The target is an SMI1/KNR4 family protein from Pseudomonadota.

Target sequence: MAKFELYAAEQLPQGFEFPAEIKDFAATGKHPDLGPWWFIDANSRAGKLAYSARQHDGRNLIPFAKVDDGRGDVACFDGDDLSGDPKVLMLVLDDSGRSYSFTNFSQWKAAALKDAAN

Starting nanobody, numbered sequentially along the chain: EVQLLESGGGEVQPGGSLRLSCAASGFILFFFAMSWYRQAPGKQREWVSTITSRERIKYAESVKGRFTISRDNAKNTLYLQMSSLRAEDTAVYYCAKIAPGGSPNGGSPSGYDYWGQGTLVTVKP

A model of the two together, with the target as the first chain:
């Protein structure tokens, strides 16, 4: 069980707030087993690379998780969603052409948990 | 366009060492599981080692303790450091990028969507 860092305020769009639940996961290192999905530590090599990669996408993305099952998918919050419960948008780094999203963090987490249980 | 280019193969004496490189372009190597495979004449392609995006590393039993997989993110390059080489290590070595939905655990080459052209390693008698 490992704590992780979220991106600092200076790396975030003005007014953006992470959902409370992921802040708790980051601060405590306590979260459900998400199967192949893992949370990105913003200060890690993965976090720095994801931040750089999102800059080439055109959307205002804030990376928070990566899948480790061969897909090139990085789960990101929509940085233009200032509700405090932002949409989750996929940054797809492979050449599959896939595009998908979730209404919020809870819906993404539910999908990740469902895949882990199966 | 995804490309993988292996280099560093050559002839080596038994007990010798070689470092293989796999330069990747068209994707950020760090975010994908990458593997080394090898193929000796007349044999099927054999899994050697995998490094995942979480930096979990696995080796085939036949190479454990002798081979080390690593990567350099600044160069977007995967490495295989081979030591204590033996005649049975003679093969063409391939790097491979895992396919969407593929399994990084080795065993089936069909789980990989891009392969390099290979680099020949010959361990002299």
């Amino acid at each position: 069980m490992a704590k992780f860092e979220l991106y600092a305020a200076e790396q975030l769009p003005q007014g953006f707030e992470f959902p409370a639940e992921i802040k708790d996961f980051a601060a405590t290192g306590k979260h459900p087993d998400l199967g192949p999905w893992w949370f990105i530590d913003a200060n890690s090599r993965a976090g720095k690379l994801a931040y750089s990669a999102r800059q080439h996408d055109g959307r205002n993305l804030i990376p928070f998780a990566k899948v480790d099952d061969g897909r090139g998918d990085v789960a990101c919050f929509d940085g233009d969603d200032l509700s405090g419960d932002p949409k989750v948008l996929m940054l797809v780094l492979d050449d599959s052409g896939r595009s998908y999203s979730f209404t919020n963090f809870s819906q993404w987490k539910a999908a990740a948990l469902k895949d882990a249980a199966n | 366009e995804v490309q993988l280019l292996e280099s560093g193969g050559g002839e080596v004496q038994p007990g010798g060492s070689l470092r293989l490189s796999c330069a990747a372009s068209g994707f950020i190597l760090f975010f994908f599981a990458m593997s080394w495979y090898r193929q000796a004449p007349g044999k099927q392609r054999e899994w050697v080692s995998t490094i995942t995006s979480r930096e979990r590393i696995k080796y085939a039993e036949s190479v454990k303790g002798r081979f080390t997989i690593s990567r350099d993110n600044a160069k977007n390059t995967l490495y295989l450091q081979m030591s204590s080489l033996r005649a049975e290590d003679t093969a063409v070595y391939y790097c491979a990028k895992i396919a969407p939905g593929g399994s990084p655990n080795g065993g089936s080459p069909s789980g990989y969507d891009y392969w390099g052209q290979g680099t020949l390693v010959t361990v002299k008698p």

Every structure and binding outcome here is a computed prediction, not a measurement.

Problem: Can F32->Y, in the binder's CDR1, be regarded as beneficial for engaging the target?

Solution: No, it is predicted to be highly detrimental. F32 rests against target G72 and D94, whereas the mutant cannot be placed reliably. There may be no room for an added hydroxyl.

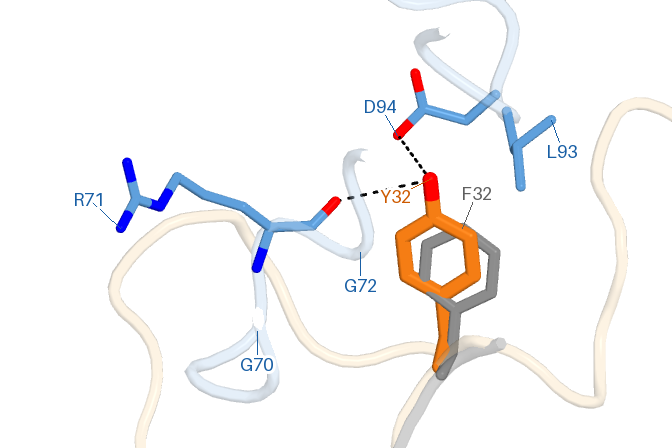
F32->Y is shown near target G72, L93 and D94, with the old side chain gray, the new one orange and target residues blue. Throughout, dashed lines are the polar contacts of just the one model drawn; the text follows the consensus of the predictions, so the two can differ.

Problem: With F30->M in CDR1, is binding tightened or loosened?

Solution: Greatly loosened, by the look of the prediction. F30 lies against the target's helical residues R45, A46 and L49, and with methionine no dependable pose emerges. A flexible chain may be a poor substitute for the flat ring.

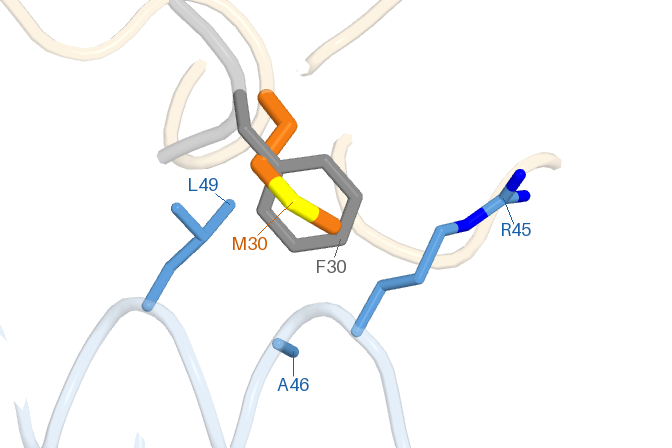
F30->M is shown beside target R45, A46 and L49.

Problem: Where does the CDR3 mutant G101->Y/Y114->K stand relative to the working design?

Solution: Far ahead in predicted binding, and it becomes the working design. G101 only grazes target D69 and G70, while Y114 hydrogen-bonds to target D95. Neither replacement holds a steady contact, so the contacts leave the gain unexplained, and neither swap can be credited alone.

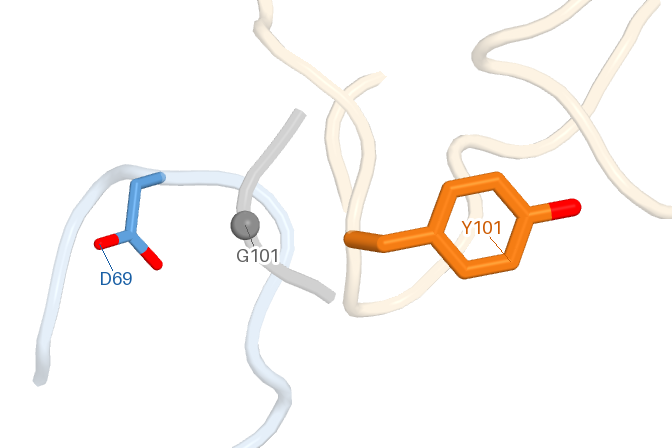
G101->Y is shown near target D69.

Problem: Is R54->S, in CDR2, beneficial for engaging the target?

Solution: No, it is computed to be detrimental. R54 leans on target W38 and D68, with a backbone hydrogen bond to D68. Serine still meets W38 and hydrogen-bonds to D68, and binder R56 gains a salt bridge to that aspartate. Packing against D68 is lost, however, suggesting that arginine's length matters.

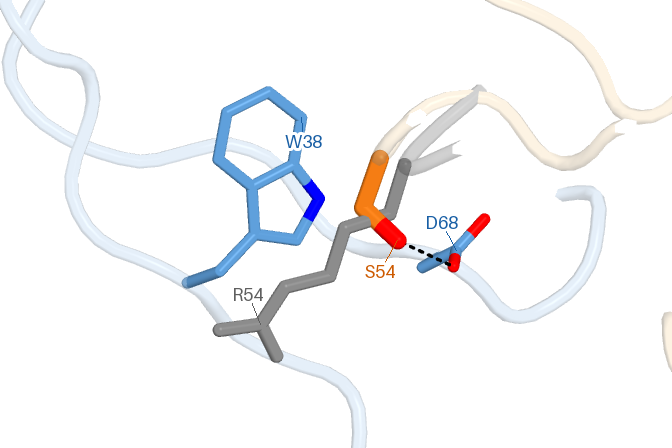
R54->S is shown with target W38 and D68.

Problem: Does F30->I/R54->N tighten or loosen binding?

Solution: It loosens predicted binding sharply. At position 30 only the contact with target L49 survives, and at 54 only that with target W38. Binder framework residue N73 leaves L49, though binder I98 gains target D69. Both smaller side chains seem to cover less surface, but their effects cannot be separated.

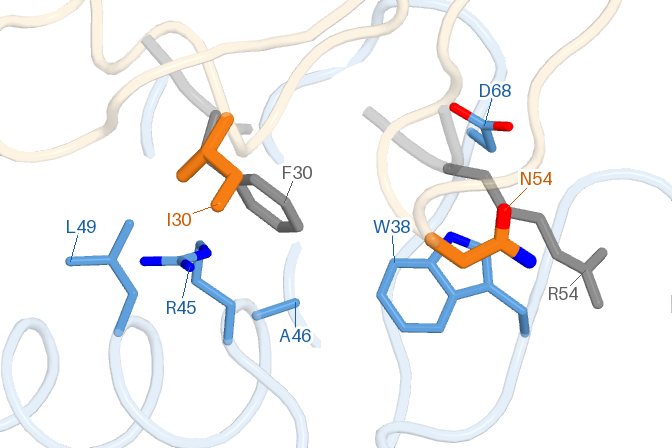
F30->I/R54->N is shown among target W38, R45, A46, L49 and D68.

Problem: How does the CDR1 mutant A33->P compare with the working design?

Solution: About level in predicted binding, so the swap is not kept. Alanine has no steady contact, whereas proline meets target D69. Binder F31, F32 and T52 pick up target A53, R71 and D68 respectively, while binder I98 loses target G70. Extra contacts need not make a better design.

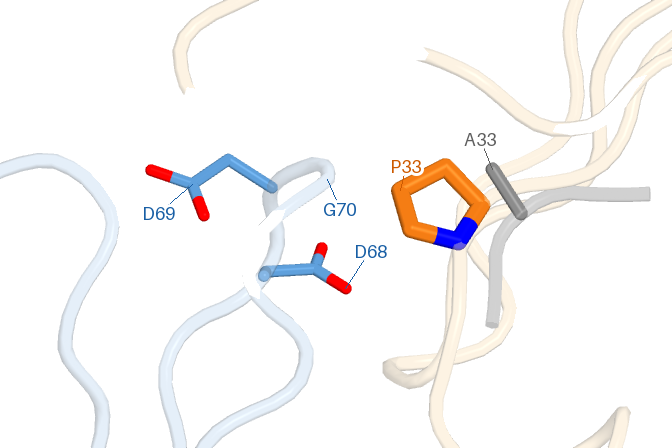
A33->P is shown beside target D68, D69 and G70.

Problem: Can P100->Q, in CDR3, be counted as beneficial?

Solution: No, the prediction is strongly unfavorable. Proline sits against target D94, but glutamine merely brushes target D69 and G70. Binder I28 also replaces N73 against target L49. Proline's rigid ring may help hold the loop in a useful shape.

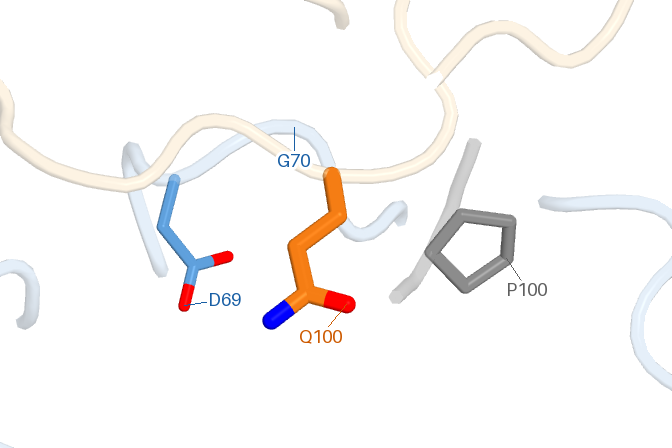
P100->Q is shown near target D69 and G70, with the old binder laid onto the new pose.

Problem: With F31->Y in CDR1, is binding tighter or looser?

Solution: Much looser, as modelled. Tyrosine keeps the ring's contacts with target L49, A50, K66 and L93 and the backbone hydrogen bond to K66, and adds a bond to the A50 backbone. Binder N73 loses L49, but the contacts hardly explain so large a drop. Burying a hydroxyl may cost more than its bond repays.

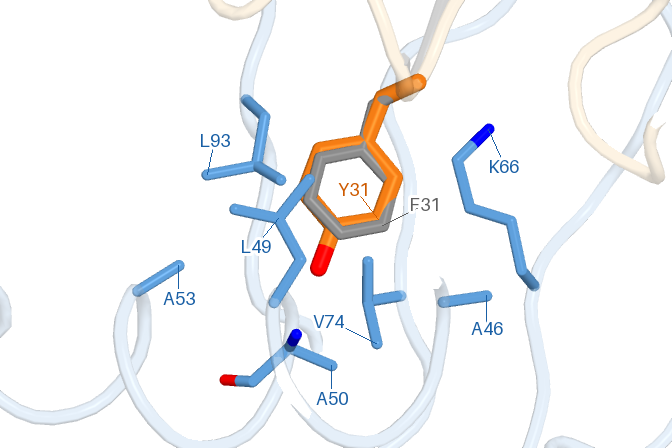
F31->Y is shown among target L49, A50, K66 and L93.

Problem: Where does I98->Y, in CDR3, place the binder relative to the working design?

Solution: Behind it in predicted binding. Either side chain rests on target G70. Binder F31 and Y101 gain target V74 and R98 respectively, and binder R56 forms a salt bridge to target D68. Against that, binder S53 loses its hydrogen bond to D68 and binder N73 leaves target L49. The bulky ring may unsettle the fit elsewhere.

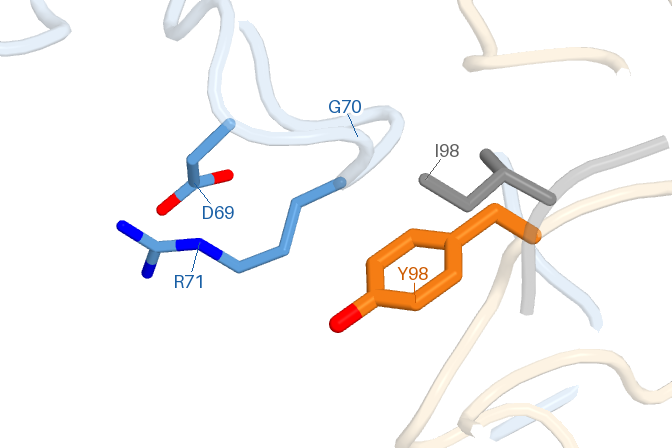
I98->Y is shown beside target D69, G70 and R71.

Problem: Can I98->L be regarded as beneficial?

Solution: Yes, it is predicted to help, and it joins the working design. Leucine keeps the contact with target G70. As with tyrosine, binder R56 gains the salt bridge to target D68 and binder S53 loses a hydrogen bond, so that exchange alone cannot explain the gain. Here, though, binder N73 keeps target L49 and adds R45, perhaps reflecting a better overall fit.

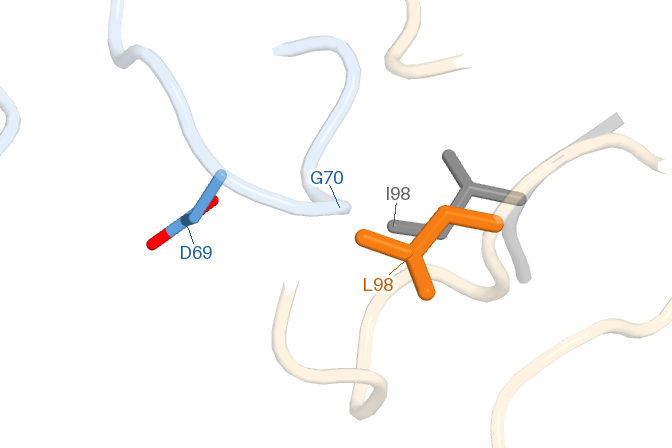
I98->L is shown beside target D69 and G70.

Problem: With F32->T, is binding tightened or loosened?

Solution: Markedly loosened, the prediction suggests. F32 now covers target G72, L93 and D94, while threonine scarcely reaches G70 and G72. The binder shifts, making new contacts through E1, I28 and F31 but losing the R54 backbone bond and R56 salt bridge to target D68. The ring appears to anchor the pose.

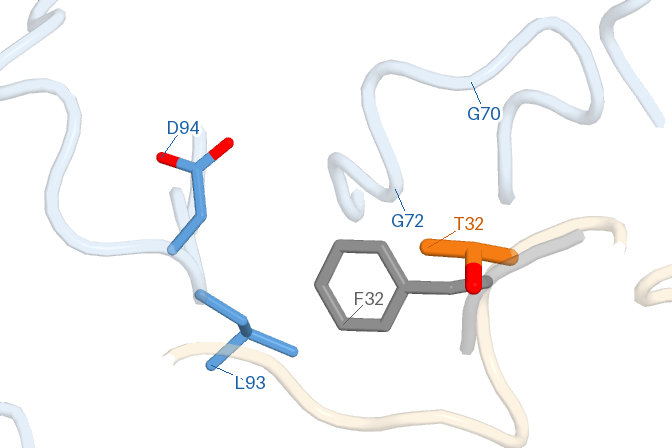
F32->T is shown with target G70, G72, L93 and D94.

Problem: Where does F32->N/P100->W stand against the working design?

Solution: Far behind in computed binding. F32's packing against target G72, L93 and D94 and P100's against target R71 and D94 give way to glancing contacts. The pose moves, and binder T52 and S53 lose their hydrogen bonds to target D68. Earlier swaps show that both positions are sensitive, so either could be responsible.

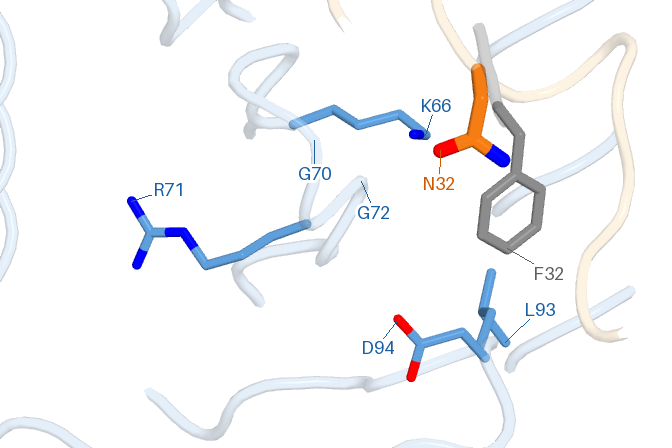
F32->N is shown among target K66, R71, G72, L93 and D94.

Problem: Is S53->G/R56->K, in CDR2, beneficial for engaging the target?

Solution: No, it is predicted to be detrimental. Glycine preserves serine's backbone hydrogen bond to target D68, but lysine loses arginine's salt bridge and hydrogen bond to that residue. Binder Y101 and G102 gain backbone bonds to target D69, while binder F32, R54 and N73 each lose some packing. Positive charge alone may not suffice at 56, though that swap is not isolated.

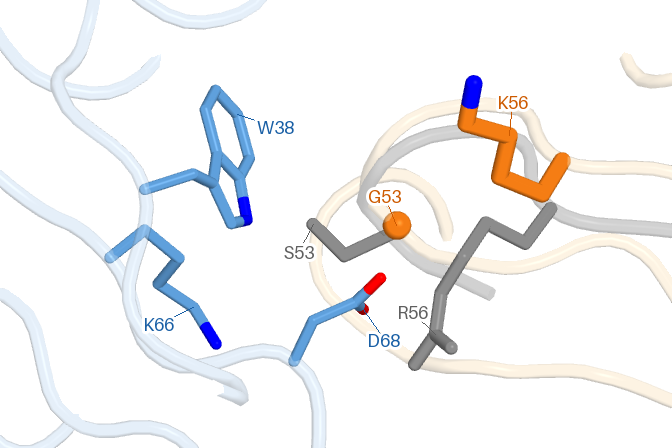
S53->G/R56->K is shown near target W38, K66 and D68.

Problem: Does S53->N/R54->D tighten or loosen binding?

Solution: It loosens modelled binding severely. Both original residues bond to target D68 through their backbones, and R54 also lies against target W38. The mutant has no trustworthy pose to inspect, but repulsion between the new aspartate and D68 is a plausible contributor.

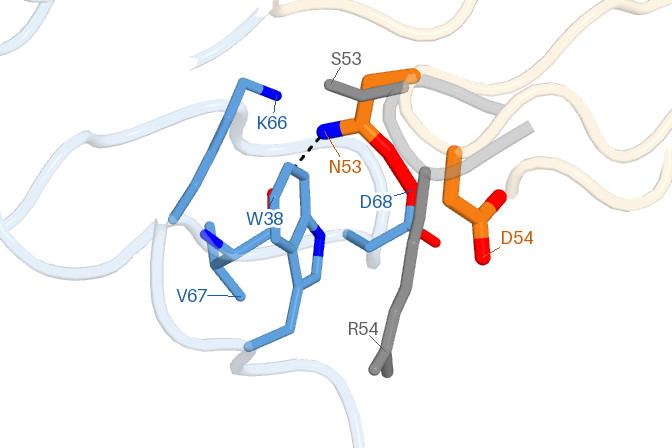
S53->N/R54->D is shown with target W38, K66, V67 and D68.

Problem: How does the CDR2 mutant T52->K rank against the working design?

Solution: Far behind in predicted binding. Threonine hydrogen-bonds to target D68, whereas lysine only presses against it, and binder S53 and R54 lose their backbone bonds there. New bonds from binder Y101 to target D69 and R71 do not compensate. Despite its complementary charge, lysine probably crowds the loop off the aspartate.

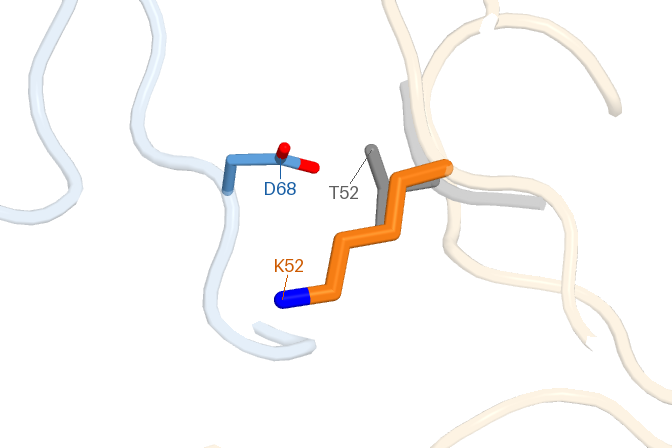
T52->K is shown beside target D68.

Problem: Can S53->G/A99->S, spanning CDR2 and CDR3, be regarded as beneficial?

Solution: No, it is computed to be detrimental. Position 53 keeps its backbone bond to target D68, and position 99 still only skims target G70. The contacts do not explain the decline.

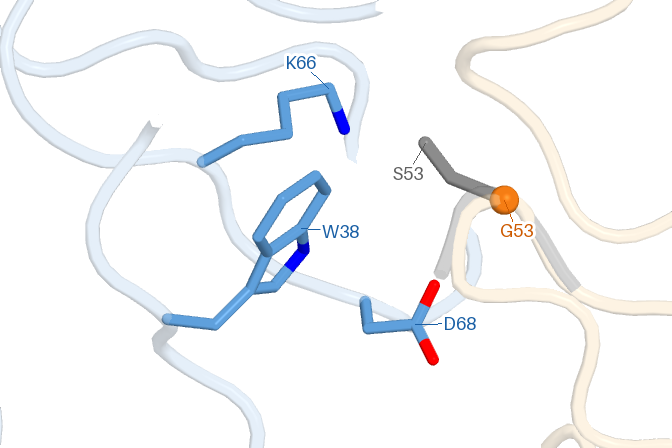
S53->G is shown near target W38, K66 and D68.

The best design overall carries I98->L/G101->Y/Y114->K and is predicted to bind far better than the starting nanobody, with a confidently modelled interface.

Final sequence: EVQLLESGGGEVQPGGSLRLSCAASGFILFFFAMSWYRQAPGKQREWVSTITSRERIKYAESVKGRFTISRDNAKNTLYLQMSSLRAEDTAVYYCAKLAPYGSPNGGSPSGYDKWGQGTLVTVKP

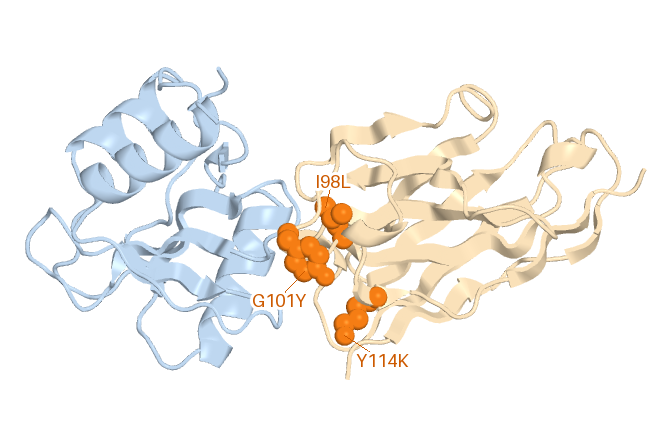
The whole final complex is shown with the target pale blue, the binder pale orange and the side chains of I98->L/G101->Y/Y114->K as orange spheres.

For this target, the predictions favor phenylalanines at binder positions 30, 31 and 32, covering a surface that runs from target A46, L49 and A50 to G72, L93 and D94. They also favor a CDR2 that surrounds target D68, with small, polar T52 and S53 supplying hydrogen bonds, R54 reaching across to target W38, and R56 forming a salt bridge. Binder framework N73 adds contact with target R45 and L49.

In CDR3, the preferred residues are leucine at 98 against target G70, proline at 100 against target R71 and D94, and Y101 with K114, which are supported only as a pair. In the final model K114 forms a salt bridge with target D95, which may offset the like charge of nearby binder D113.

The predictions argue against adding hydroxyls to the binder's rings at 31 and 32, shrinking the side chains at 30 and 32, or placing tyrosine at 98 or glutamine at 100. Near target D68, they disfavor lysine at binder position 52 and shorter side chains at 54.